Researcher: The target is the archaeal large ribosomal subunit protein eL30, and the binder is a nanobody.

Target sequence: MPKAKVRIEDELKILVNTGKVILGAKRTLHMLKLGKLKMVIVAKNCPSPYYEDIIETCEIANVPYIIYSGSGKALGFACKRPHVISALGIIDFGSSRLDTFIERKQEKGAE

Starting nanobody: EVQLLESGGGLVQAGDSLRLSCAASGRTLSIYSMGWFRQAPGKEREFVAAIHRGVGYTYYADSVKGRFTISRDNAKNTVYLQMNSLKPEDTAIYYCAAAVAIDSFELTEESDYDYWGQGTQVTVSS

A model of the two together, with the target as the first chain:
């Protein structure tokens, strides 16, 4: 079995250093509605109504998303920010492996 | 709050195929990441496959990669495990499991999952 898991926290550190990300539930929902995001990560404790609105919008727009088991505080720390981040949106994955977890048409490795 | 019920197990011969189903009730399956585990007699329950909520990413144990495929049908509120090229060592009780939230993509540990089905027996004779 795999010896090391791909942890979301570790990939977020790479993402914020090498990619482009929108931080915060309000900004994430706004950019999501504009169709500007490739993926969304939402903390399980993201406050209502942002939690529900973000998830529903992702599903309507067919934008991949993850419900993160840690808190918005943990997301903030992973993103190297002093603030709670209840959700974030990804524009550019950078060097992170987060793009490998998106189910989409690929030129190789079709499943 | 969600109830999971596996079905589709049975007795088959080596080389055969079998499809397991895990029907969800009480809640829409689309709100969960889903996994399959198995437990052979006298062994610990081990990870088989997982499919993520929201991203659709799939991950497999090395022992089944290339032979097993996990999928979901949200309209039927069901997750499937297609098992091809079955071997006697695949003999086990197969469990489906559901997770509300994740902290990694592999979802290979029992502690990653919040809800469990009761299991269905698969027996592969040589």
């Amino acid at each position: 079995m795999p010896k090391a898991k791909v942890r979301i926290e570790d990939e977020l550190k790479i993402l914020v250093n090498t990619g482009k990300v929108i931080l915060g539930a309000k900004r994430t929902l706004h950019m999501l509605k504009l169709g500007k995001l490739k993926m969304v990560i939402v903390a399980k404790n993201c406050p209502s109504p942002y939690y529900e609105d973000i998830i529903e919008t992702c599903e309507i727009a067919n934008v991949p998303y993850i419900i993160y088991s840690g808190s918005g505080k943990a997301l903030g720390f992973a993103c190297k920010r002093p603030h709670v981040i209840s959700a974030l949106g990804i524009i550019d994955f950078g060097s992170s492996r987060l793009d490998t977890f998106i189910e989409r048409k690929q030129e190789k490795g079709a499943e | 709050e969600v109830q999971l019920l596996e079905s589709g197990g049975g007795l088959v011969q080596a080389g055969d195929s079998l499809r397991l189903s895990c029907a969800a009730s009480g809640r829409t399956l689309s709100i969960y990441s889903m996994g399959w585990f198995r437990q052979a007699p006298g062994k610990e329950r081990e990870f088989v496959a997982a499919i993520h909520r929201g991203v659709g990413y799939t991950y497999y144990a090395d022992s089944v990669k290339g032979r097993f495929t996990i999928s979901r049908d949200n309209a039927k509120n069901t997750v499937y495990l297609q098992m091809n090229s079955l071997k006697p060592e695949d003999t086990a009780i197969y469990y489906c499991a559901a997770a509300v939230a994740i902290d990694s993509f592999e979802l290979t540990e029992e502690s990653d999952y919040d809800y469990w089905g009761q299991g269905t027996q698969v027996t592969v004779s040589s």

Where does the nanobody sit?

Modeller: Every structure and outcome here is predicted, with nothing measured. Numbering is sequential along each chain, not by an antibody scheme. The site includes the target's Tyr65 to Ile67 strand, its Lys5 to Ile8 stretch, and Phe101 on a helix. The nanobody's CDR2 and CDR3 loops both form backbone hydrogen bonds to the strand, and CDR3 also runs along the Lys5 stretch.

Researcher: What does F105L in CDR3 do?

Modeller: It outperforms the start in silico and becomes the running best. Leucine retains the backbone hydrogen bond to target Val6 and the packing against Val6 and Phe101, while trading target Ile66 and Leu98 for Thr100. Binder His52 and Ile102 now reach target Phe101, although binder Gly54 loses its bond to target Tyr65. The smaller hydrophobic side chain may let its neighbours close in.

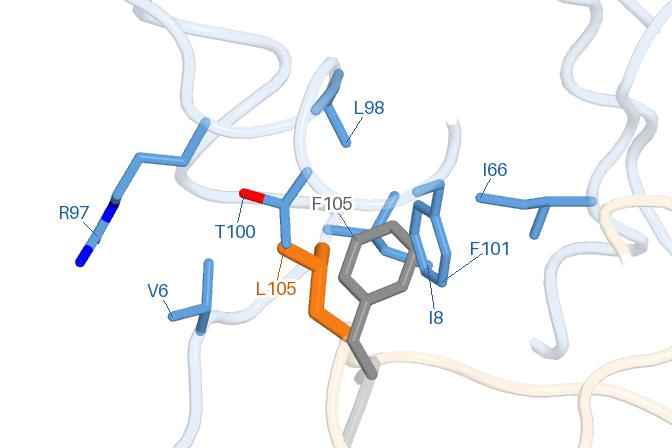
F105L near target Val6, Ile66, Thr100 and Phe101, with the old side chain gray, the new one orange and target residues blue. Dashes in these pictures mark polar contacts in a single prediction; some don't hold up in repeat predictions, and the text doesn't count them.

Researcher: And G56D in CDR2?

Modeller: Predicted affinity is higher, so the mutation is kept. Glycine has no stable contact, and aspartate only grazes target Phe101. Binder Gly54 regains its bond to target Tyr65, and binder Ser104 gains contact with target Arg7. The benefit may be indirect, through loop shape.

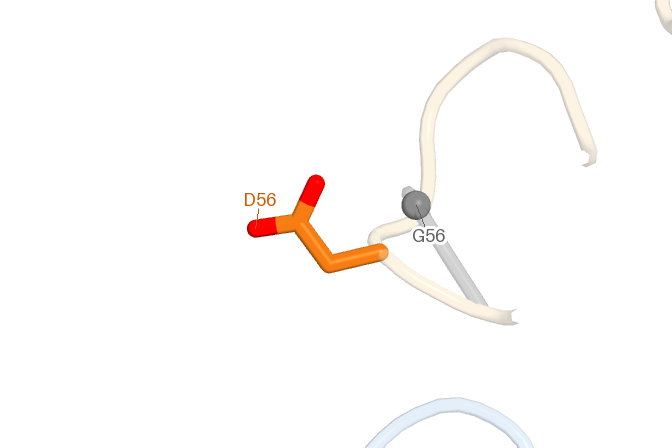
G56D, with no target residue near enough to draw.

Researcher: How does S104G in CDR3 fare?

Modeller: It is far inferior to the running best by the score. Serine hydrogen-bonds to target Lys5 and rests against Lys5 and Arg7, whereas the glycine variant cannot be placed reliably. Removing the side chain and loosening the backbone could both contribute.

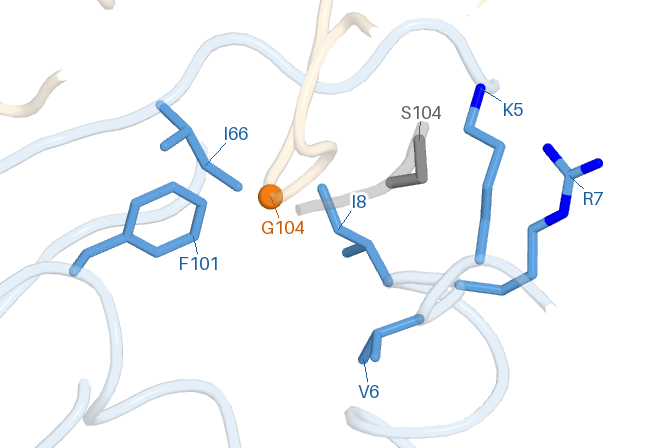
S104G laid onto the earlier pose, beside target Lys5, Val6 and Arg7.

Researcher: What about L105Y?

Modeller: It underperforms badly in silico, and leucine stays. Leucine nestles against target Val6, Thr100 and Phe101; tyrosine yields no dependable pose. Since phenylalanine fits here in the starting design, the added hydroxyl is a plausible culprit in this largely nonpolar patch.

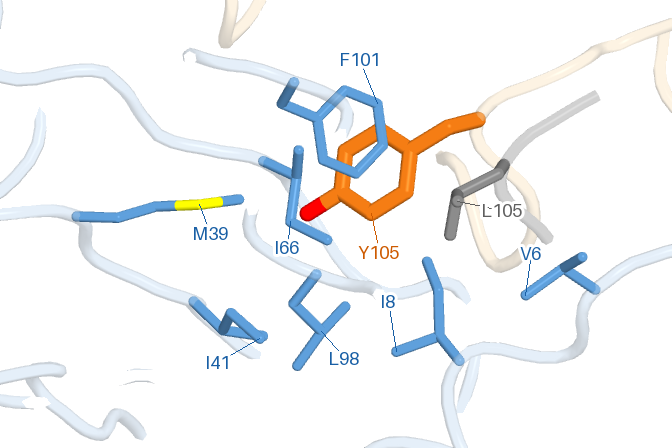
L105Y superimposed on the earlier pose, among target Val6, Ile8, Met39, Ile66 and Phe101.

Researcher: What happens with A101T in CDR3?

Modeller: The modelled interaction gets much weaker, so alanine remains. Alanine touches target Lys44, Ile67 and Ser69, and threonine loses only Lys44. That hardly explains so large a drop, though a branched side chain might disturb the neighbouring backbone pairing.

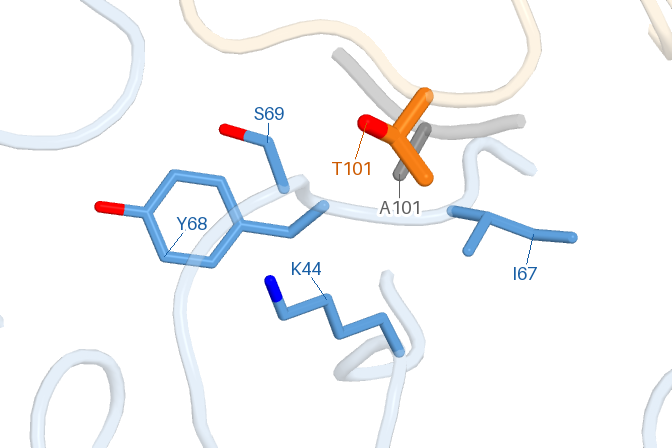
A101T with target Lys44, Ile67, Tyr68 and Ser69.

Researcher: And I102V, next door?

Modeller: It is superior by the score and joins the running best. Valine preserves the backbone hydrogen bonds to target Ile67 and Ser69 and the contact with Ile66, but no longer reaches Ile8. Binder Val55 gains target Ile66, while binder Ser104 loses target Arg7. A shorter, still hydrophobic side chain may let both loops settle around the strand.

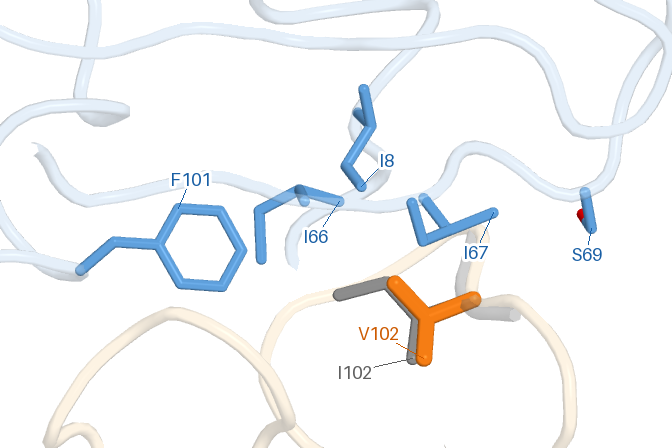
I102V among target Ile8, Ile66, Ile67, Ser69 and Phe101.

Researcher: What does S30F in CDR1 do?

Modeller: Predicted affinity is about level, and the running best keeps serine. Serine has no lasting contact, and phenylalanine merely brushes target Glu59. Binder Tyr60 also picks up target Glu107, without evident benefit. The new ring probably buries too little surface to matter.

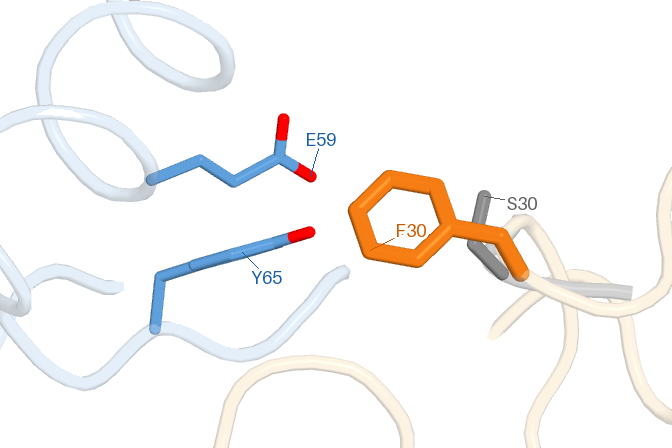
S30F with target Glu59 and Tyr65.

Researcher: How does the trial of D103W in CDR3 go?

Modeller: Predicted affinity is far lower, so it is dropped. Aspartate's backbone pairs with that of target Ile8, but the tryptophan variant has no trustworthy placement. Its bulky ring may prevent the close approach that this bond needs.

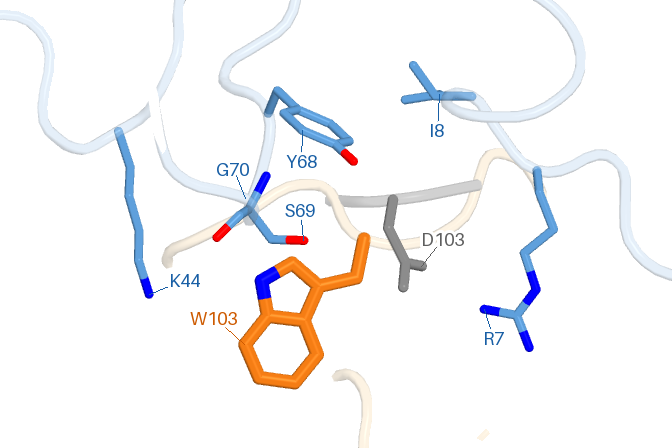
D103W overlaid on the earlier pose, near target Arg7, Ile8, Tyr68 and Ser69.

Researcher: And G54H in CDR2?

Modeller: In silico it greatly underperforms the running best. Glycine makes a backbone hydrogen bond to target Tyr65, and with histidine the docking becomes uncertain. There may be no room for a side chain so near the strand.

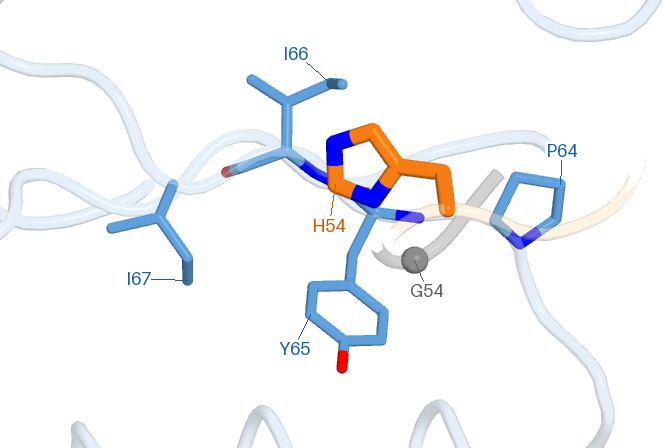
G54H laid onto the earlier pose, alongside target Pro64 through Ile67.

Researcher: What comes of V102H?

Modeller: A much weaker modelled interaction, so valine stays. Valine lies against target Ile66 while its backbone bonds to Ile67 and Ser69. Histidine gives no convincing complex, perhaps because a polar ring suits this hydrophobic spot poorly.

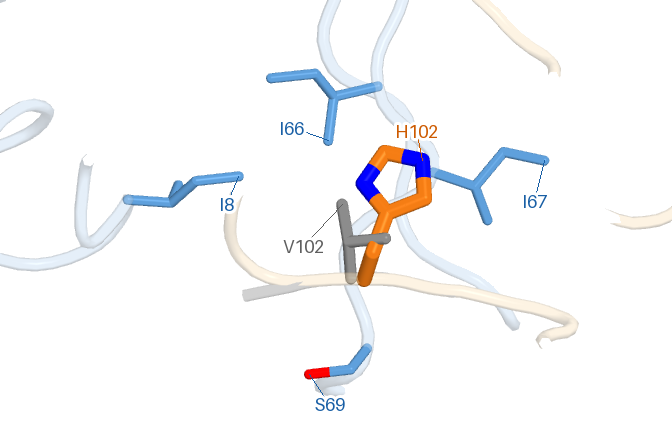
V102H with target Ile8, Ile66, Ile67 and Ser69.

Researcher: How about E106V in CDR3?

Modeller: By the score it is far inferior, and it is discarded. Glutamate touches target Lys5 and Val6 and hydrogen-bonds to the Val6 backbone. Valine touches target Val6 and Phe101, but its side chain cannot make that bond. Binder His52 and Val55 lose target Phe101, and binder Leu105 loses target Thr100. New contacts from binder Tyr57, Thr58 and Ser104, to target Arg104, Gln106 and Val6 respectively, do not compensate. Glutamate may hold the wider interface in register.

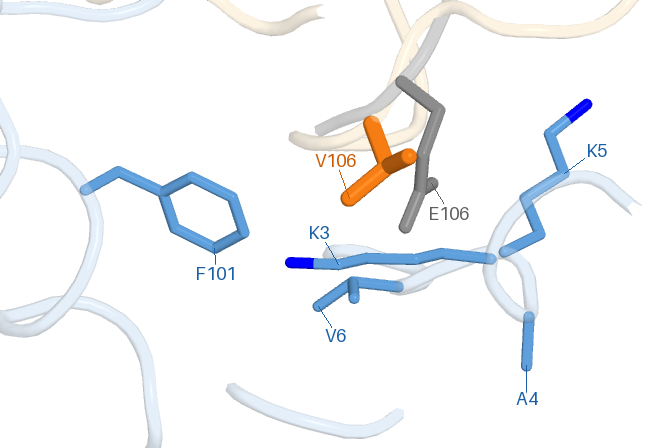
E106V beside target Lys3 through Val6, and Phe101.

Researcher: What does D103N do?

Modeller: The modelled interaction is essentially unchanged, and aspartate is retained. Asparagine keeps the backbone bond to target Ile8. Binder Ser104 regains target Arg7, while binder Glu106 loses its packing against target Val6. The charge seems dispensable, which fits aspartate's salt bridge to target Arg7 appearing in the starting design but not in the running best.

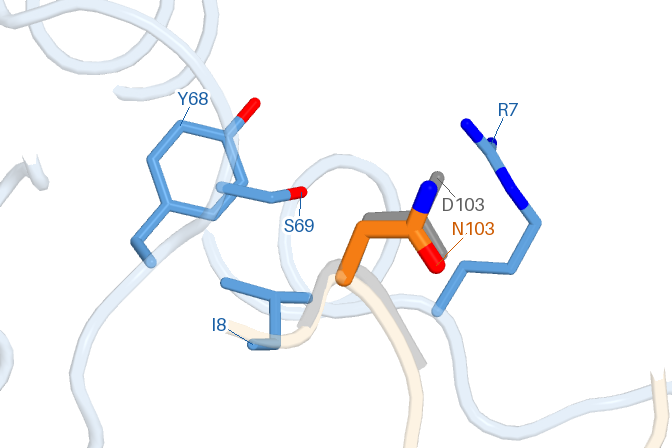
D103N with target Arg7, Ile8, Tyr68 and Ser69.

Researcher: And G54A?

Modeller: Predicted affinity is much lower than for the running best. Where glycine pairs with target Tyr65, alanine leaves the pose unresolved. Even a methyl group may crowd the strand, or the loop may need backbone angles that only glycine adopts easily.

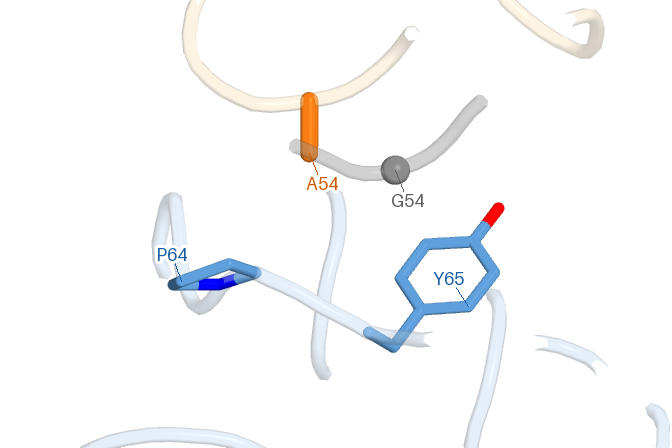
G54A beside target Pro64 and Tyr65.

Researcher: How does V102T compare?

Modeller: It underperforms the running best by a wide margin in silico. Valine's fit against target Ile66 and its bonds to the strand give way to an uncertain pose. Threonine has nearly the same shape, with a hydroxyl replacing a methyl, so polarity is the likely problem, as with histidine.

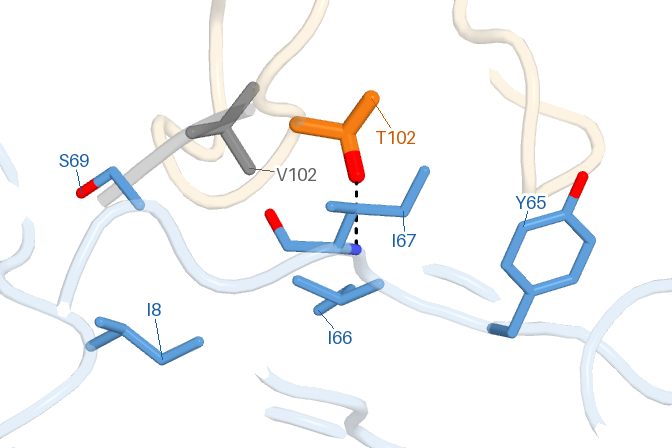
V102T near target Ile8, Ile66, Ile67 and Ser69.

Researcher: What about G54E?

Modeller: The modelled interaction gets far weaker, and glycine stays. No reliable structure shows whether the bond to target Tyr65 survives. Histidine, alanine and glutamate differ in size and charge yet fare alike, suggesting a need for glycine itself.

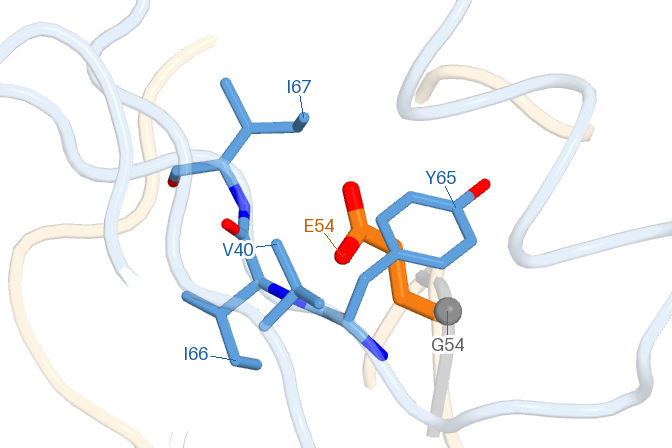
G54E superimposed on the earlier pose, with target Val40, Tyr65, Ile66 and Ile67.

Researcher: And L105M?

Modeller: It roughly ties by the score, so leucine is kept. Methionine reproduces the backbone bond to target Val6 and the packing against Val6, Thr100 and Phe101. Either nonaromatic, hydrophobic side chain appears to suit this patch.

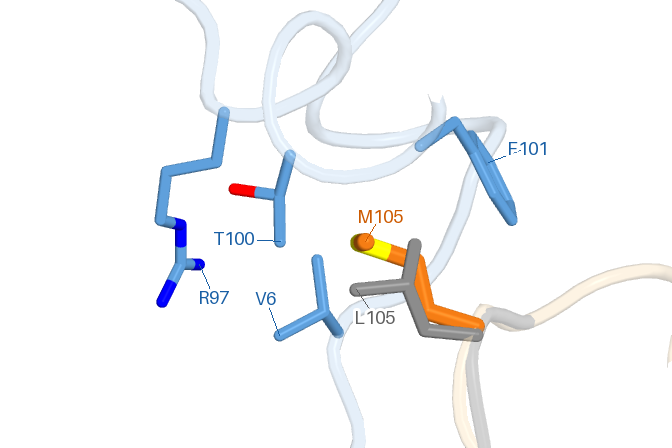
L105M with target Val6, Arg97, Thr100 and Phe101.

Researcher: Which design is best overall?

Modeller: The one carrying F105L, G56D and I102V. It far outperforms the start in silico, with moderate confidence in its predicted interface.

Its sequence: EVQLLESGGGLVQAGDSLRLSCAASGRTLSIYSMGWFRQAPGKEREFVAAIHRGVDYTYYADSVKGRFTISRDNAKNTVYLQMNSLKPEDTAIYYCAAAVAVDSLELTEESDYDYWGQGTQVTVSS

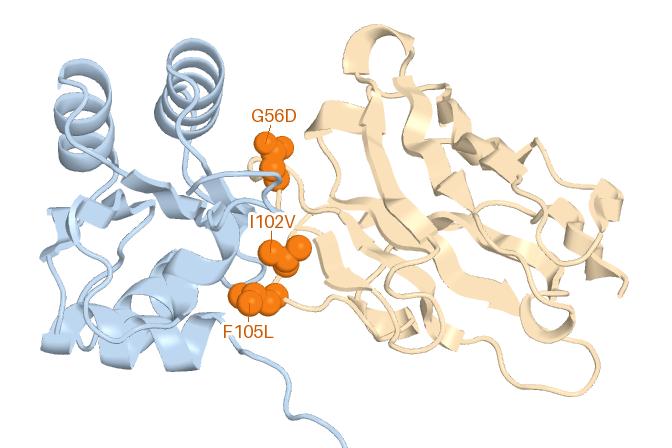
The final complex, with the target pale blue, the binder pale orange and the mutated side chains as orange spheres.

Researcher: What does this target want from a binder?

Modeller: The predictions favor backbone pairing: binder Gly54 with target Tyr65, binder Val102 with target Ile67 and Ser69, binder Asp103 with target Ile8, and binder Leu105 with target Val6. Around these, binder His52, Val55 and Tyr57 cover target Phe101, binder Arg53 bonds to target Tyr65, and binder Asp112 forms a salt bridge with target Lys5, though no trial tests these supporting residues.

For the binder's side chains, the predictions favor glycine at 54, alanine at 101, and modest hydrophobic groups: valine at 102 and leucine or methionine at 105. The preferred polar residues are aspartate at 56, aspartate or asparagine at 103, serine at 104 and glutamate at 106. They argue against adding a side chain at 54, threonine at 101, polar groups at 102, tryptophan at 103, glycine at 104, tyrosine at 105 and valine at 106.